# Designing a minibinder for bacterial glutaredoxin

The target is a bacterial glutaredoxin.

Target sequence: MTVRMYCTDTCPYCARAERLLRGKGVAIDKIRVDLAPERYEEMTRLTRRHTVPQIFIGERHVGGFDDLVELDMDGGLDPLLMPLLEDRDAAR

Starting binder sequence: SRELEKRLYRILRRYRERMLDLEYEISKEVKDPDEVLSVFMEFDRKLDEAYMNAVRNGGDPKEFEKKLDEIDEKFRRKMLEVLRRDRR

Computed backbone of the complex, before any changes:
Amino acid sequence: MTVRMYCTDTCPYCARAERLLRGKGVAIDKIRVDLAPERYEEMTRLTRRHTVPQIFIGERHVGGFDDLVELDMDGGLDPLLMPLLEDRDAAR
Amino acid sequence: SRELEKRLYRILRRYRERMLDLEYEISKEVKDPDEVLSVFMEFDRKLDEAYMNAVRNGGDPKEFEKKLDEIDEKFRRKMLEVLRRDRR
């Protein structure tokens, strides 16, 4: 299970989402849709959205930056990330 | 206070998402999409400022929404002006 984020290099909300997630101690698999048109098509197919970021935690589509913030404010983010933190600790 | 902060954030989010959608559509129609993005970034900065002030001051959600309506109207006009003068 991983955190994946569809993003571009220059997107301010991608940077903000990344900062939030890294602050939780997780690694991010960044999928650069600006470098690969097929990855943009993949994102729109999976999410039906045109905007970055789009964030997945395992199979769960969290959404964009505002979705991530609301999930965190509701207390739902930390439980979703817990397995990733355990796996990361084990790999060390 | 936590519940107020969340309620105000959901209000802010509606305005941000609508303007971001507009920015996206206009960017496809103009010669200089960086100008459209710049207008959006100014809008977003104004939204963030209004949100932080409302949270800090225990702001009434209805007054916050009214403030955001004013900001939204101003920047929609700016977006449409860019489109009118810079259409592809």

Every structure and binding effect described here is inferred by computation, not observed in an experiment.

## Mutant 1

The starting binder is our first template, the design to beat. What do K6S and D44A do to it?

Result: They are predicted to destabilize the complex greatly. In the template, Lys6 forms a salt bridge with target Asp74, while Asp44 engages target Tyr13 and Arg16. The mutant has no reliable modelled position, and either lost charge could be responsible.

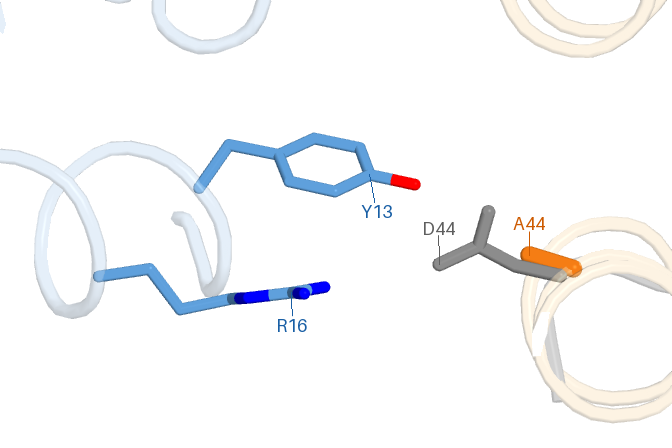
D44A overlaid on the template's pose, with the old side chain gray, the new one orange, and target Tyr13 and Arg16 blue. These views use one predicted model apiece and draw its polar contacts as dashes; the discussion ignores those that don't recur across predictions.

## Mutant 2

How does the template respond to E5M, R13D and R16L?

Result: A much weaker binder is expected, with no dependable pose. Binder Arg13 and Arg16 originally pair with the target's acidic Asp66, Asp67 and Glu70. Aspartate probably repels this patch and leucine cannot pair with it, though E5M may also contribute.

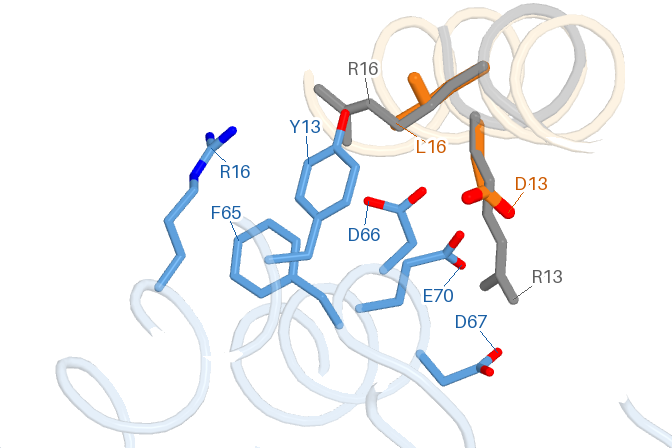
R13D and R16L on the template's pose, near target Tyr13, Asp66, Asp67 and Glu70.

## Mutant 3

What about R2Y, R16K and Y24Q?

Result: The trio is predicted to destabilize the complex severely, leaving the binder's placement uncertain. Of the replaced residues, only Arg16 is well engaged, bonding to target Tyr13 and Asp66. Lysine keeps the charge but may lack the reach to serve both.

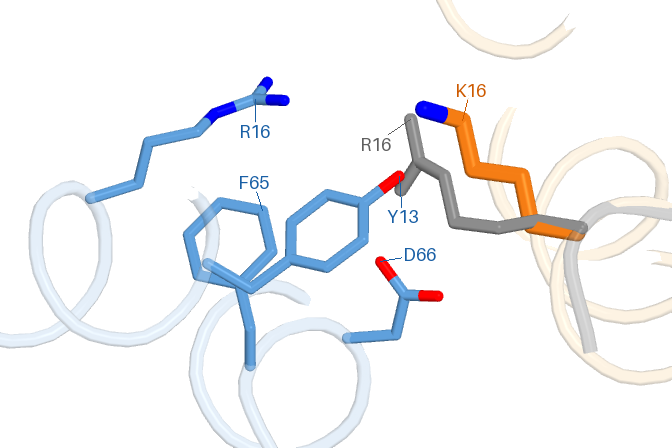
Binder R16K on the template's pose, beside target Tyr13, Arg16 and Asp66.

## Mutant 4

Do R13A, D44R and Y51F help or hurt?

Result: This mutant is expected to be a far weaker binder. Its contacts cannot be assigned, but alanine cannot keep the salt bridges from binder Arg13 to target Asp67 and Glu70. D44R may also turn attraction to target Arg16 into repulsion.

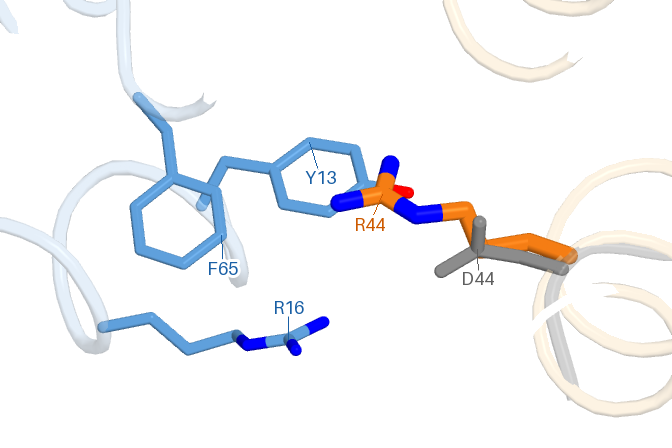
D44R overlaid on the template's pose, with target Tyr13, Arg16 and Phe65.

## Mutant 5

What would you expect from Y9P with D48E?

Result: Strong destabilization is predicted, and no clear pose emerges. Binder Tyr9 lies against target Asp66, Val69, Glu70 and Met73. Proline removes that ring and probably distorts the binder's first helix. D48E, which lengthens a partner of target Arg16, cannot be judged separately.

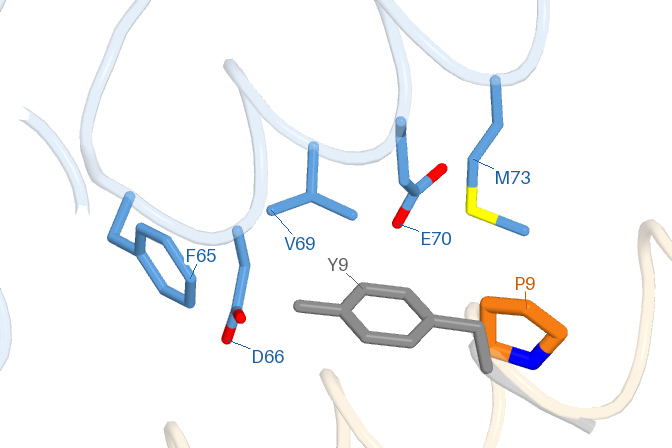
Y9P on the template's pose, facing target Asp66, Val69, Glu70 and Met73.

## Mutant 6

How do R13M and Y24F fare?

Result: They are expected to make a much weaker binder, one that cannot be placed reliably. Binder Tyr24 has no steady contact to lose, so suspicion falls on position 13. Methionine is long but offers no charge to target Asp67 and Glu70.

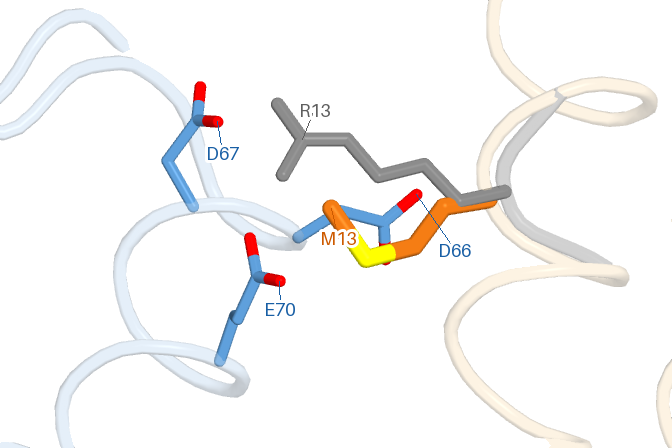
R13M beside target Asp66, Asp67 and Glu70.

## Mutant 7

What follows from combining R2S, Y9K and D48Y?

Result: The complex is predicted to be heavily destabilized, its geometry unresolved. Although lysine might suit the nearby target acids, it lacks the broad ring of binder Tyr9. D48Y also removes the charge that pairs with target Arg16.

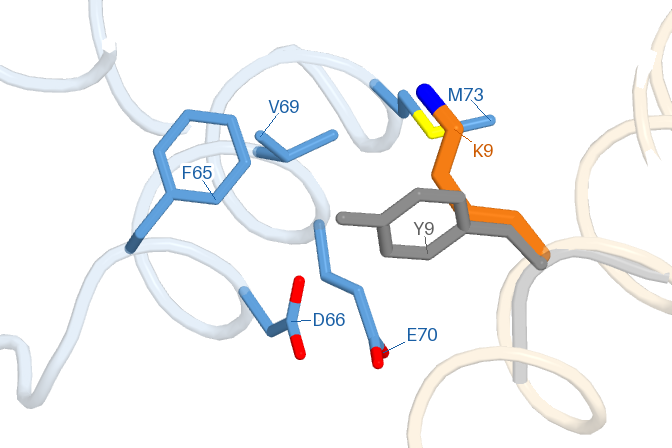
Y9K on the template's pose, among target Asp66, Val69, Glu70 and Met73.

## Mutant 8

Where do R13I, E17D and Y24L take us?

Result: We get what is expected to be a far weaker binder, without a trustworthy pose. Isoleucine cannot replace the salt bridges of binder Arg13, a plausible cause. Meanwhile, E17D retains a negative charge at a position close to target Asp66.

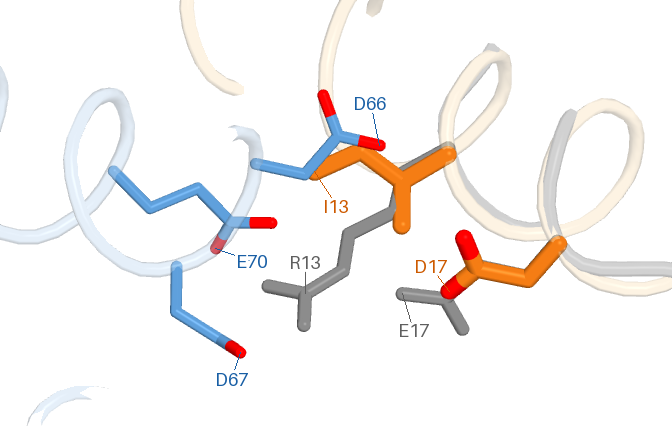
R13I and E17D on the template's pose, with target Asp66, Asp67 and Glu70.

## Mutant 9

What happens with Y9V and R10N?

Result: The pair is predicted to destabilize the complex sharply. The new contacts are uncertain, but valine offers the target helix less surface than tyrosine, and asparagine cannot form salt bridges to target Glu70 and Asp74. Neither is a good helix former.

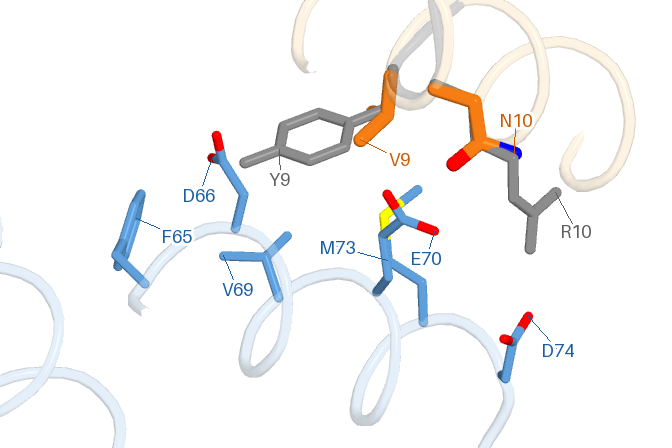
Y9V and R10N on the template's pose, near target Val69, Glu70, Met73 and Asp74.

## Mutant 10

How would you rate E5D with Y24Q?

Result: Predicted stability is about unchanged, and the template stays. Binder Asp5 only grazes target Met73, where glutamate sat closer, and Gln24 brushes target Thr51. Binder Arg10 also loses its salt bridges, suggesting that these are not always essential.

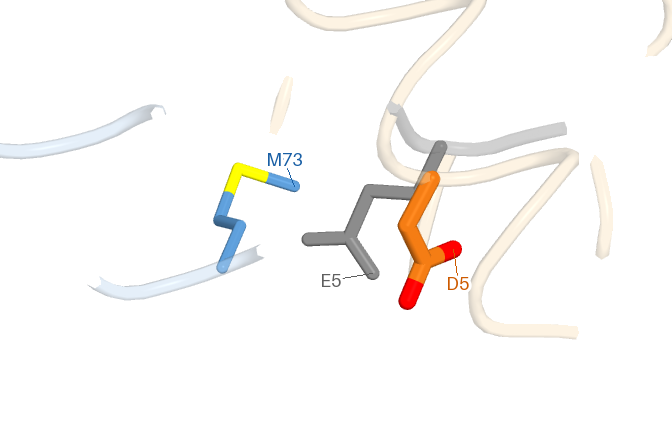
E5D next to target Met73.

## Mutant 11

What do you make of Y9F with D44S?

Result: These mutations are predicted to stabilize the complex greatly, and both enter the template. Binder Phe9 gives up the hydrogen bond to target Asp66 but covers the same patch, so the ring seems to matter more than the hydroxyl. Binder Ser44 loses the salt bridge to target Arg16 yet still hydrogen-bonds to target Tyr13.

Elsewhere, target Tyr13 gains contact with binder Met41 and a hydrogen bond with binder Asp48. Like charges also separate: binder Arg16 from target Arg16, and binder Glu17 from target Asp66. This resettling may explain the gain, though neither mutation can take sole credit.

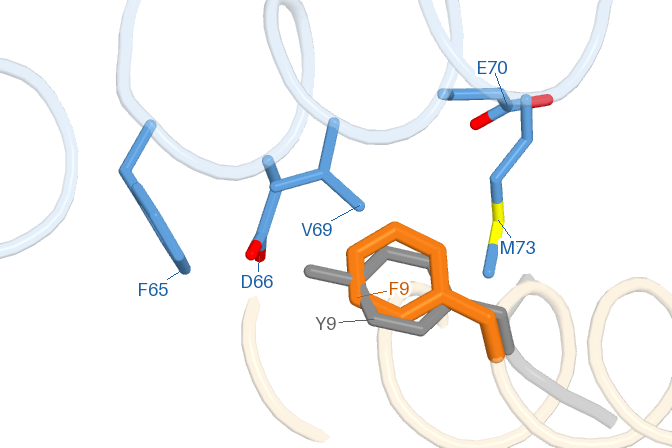
Y9F against target Asp66, Val69, Glu70 and Met73.

## Mutant 12

On this new template, what do R2I and R13Y do?

Result: The mutant is expected to be a much weaker binder, with no settled placement. In the template, Arg2 hydrogen-bonds to the backbone of target Met73, and Arg13 pairs with target Asp67 and Glu70. The replacement side chains can reproduce neither that hydrogen bond nor the charge pairing.

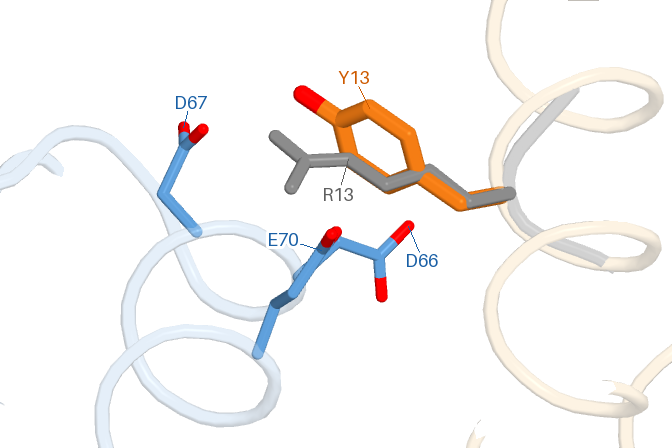
R13Y on the template's pose, facing target Asp66, Asp67 and Glu70.

## Mutant 13

Which way do E5V and R16K move the prediction?

Result: They are predicted to destabilize the complex markedly, leaving no credible pose. As in mutant 3, lysine may fail to span target Tyr13 and Asp66. However, E5V alters a contact with target Met73, so R16K is again not isolated.

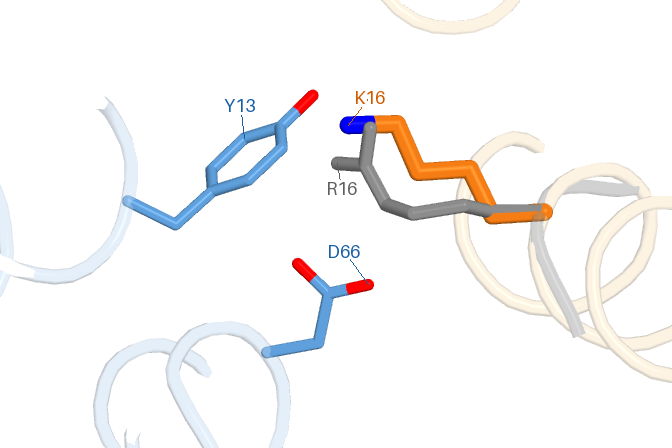
R16K overlaid on the template's pose, with target Tyr13 and Asp66.

## Mutant 14

D48E, R56K and E63D all preserve charge. What is their effect?

Result: A far weaker binder is expected. Binder Glu48 still bonds to target Tyr13 and Arg16 but no longer nestles against the tyrosine. Binder Arg16 loses its snug fit with target Asp66 and approaches the like-charged target Arg16. Since binder positions 56 and 63 make no steady contact, the longer acid at 48 is the likeliest cause.

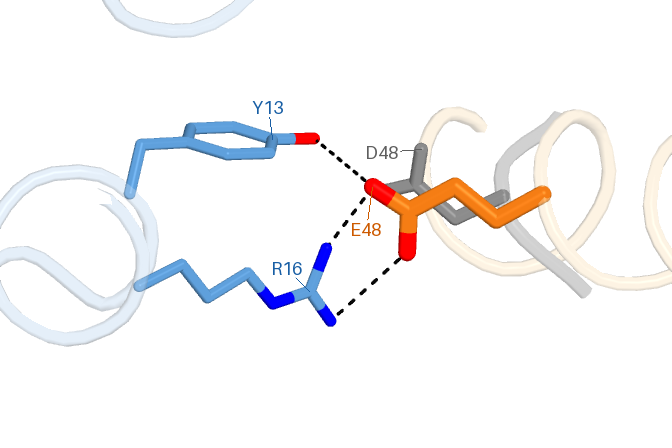
D48E beside target Tyr13 and Arg16.

## Mutant 15

What should we expect of L20R, E35A and L37E?

Result: This mutant is expected to be a stronger binder and becomes the template. Binder Arg20 rests against target Thr51, as leucine did, while binder positions 35 and 37 have no lasting target contact. The contacts do not explain the gain.

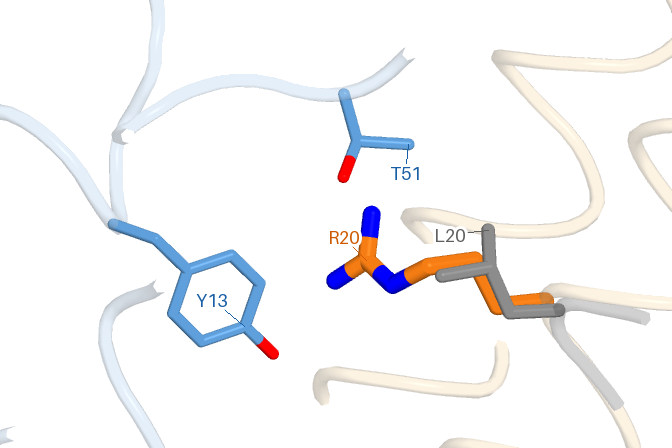
L20R with target Tyr13 and Thr51.

## Mutant 16

How does this template take R10Y and R13N?

Result: Severe destabilization is predicted, with the binder's position in doubt. The template's Arg10 and Arg13 together pair with target Asp67, Glu70 and Asp74. Neutral replacements probably leave this acidic stretch poorly matched.

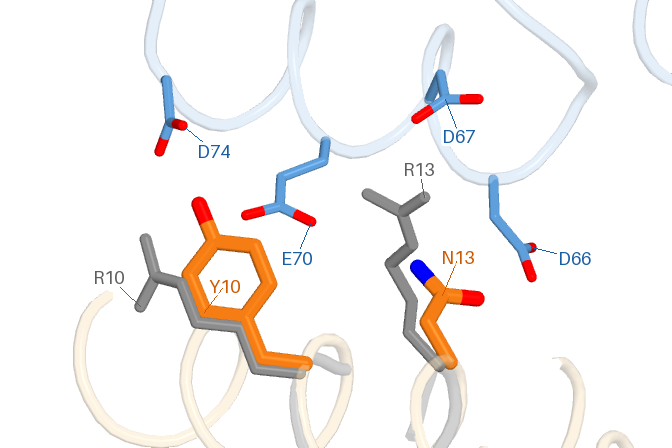
R13N and R10Y on the template's pose, along target Asp66, Asp67, Glu70 and Asp74.

## Mutant 17

What comes of R10M with D48N?

Result: The mutant is expected to be a much weaker binder and has no well-defined pose. Binder Arg10 pairs with target Glu70 and Asp74, and binder Asp48 with target Arg16. The replacements are roughly similar in size but uncharged, and either loss may matter.

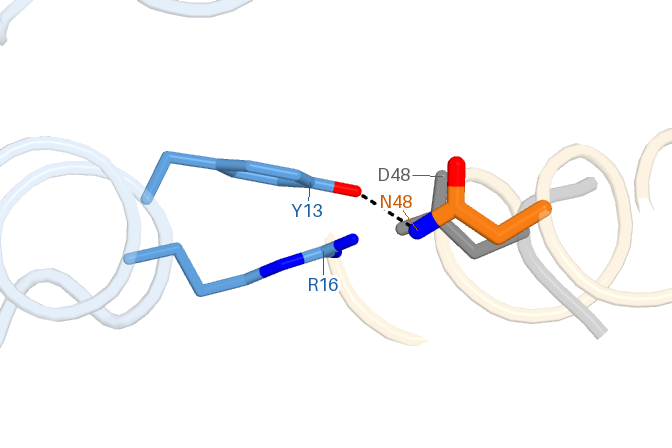
D48N near target Tyr13 and Arg16.

## What the target wants

The best design is mutant 15, which carries Y9F, L20R, E35A, L37E and D44S and is expected to be a far stronger binder than the start.

Final binder sequence: SRELEKRLFRILRRYRERMRDLEYEISKEVKDPDAVESVFMEFSRKLDEAYMNAVRNGGDPKEFEKKLDEIDEKFRRKMLEVLRRDRR

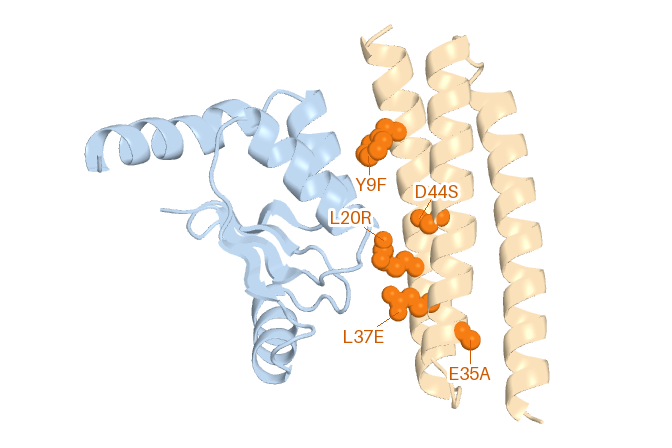
The final complex, with the target pale blue, the binder pale orange and side chains that differ from the start as orange spheres.

The predictions favor a positive face on the binder's first helix, with Lys6, Arg10, Arg13 and Arg16 meeting target Asp66, Asp67, Glu70 and Asp74. Within that face, they favor an aromatic ring at position 9, phenylalanine in the best design, against target Val69 and Met73. Farther along, binder Arg20 and Tyr24 lean on target loop residues Thr51 and His50.

On the binder's second helix, the favored arrangement is a small hydrogen-bonding serine at 44 and a short acid, aspartate, at 48. Both engage target Tyr13, and the acid also pairs with target Arg16.

The predictions argue against removing the binder's ring at 9, neutralizing or reversing its interface arginines, and assuming that swaps such as R16K or D48E are harmless. Because every mutant combines mutations, these preferences for individual positions remain inferences.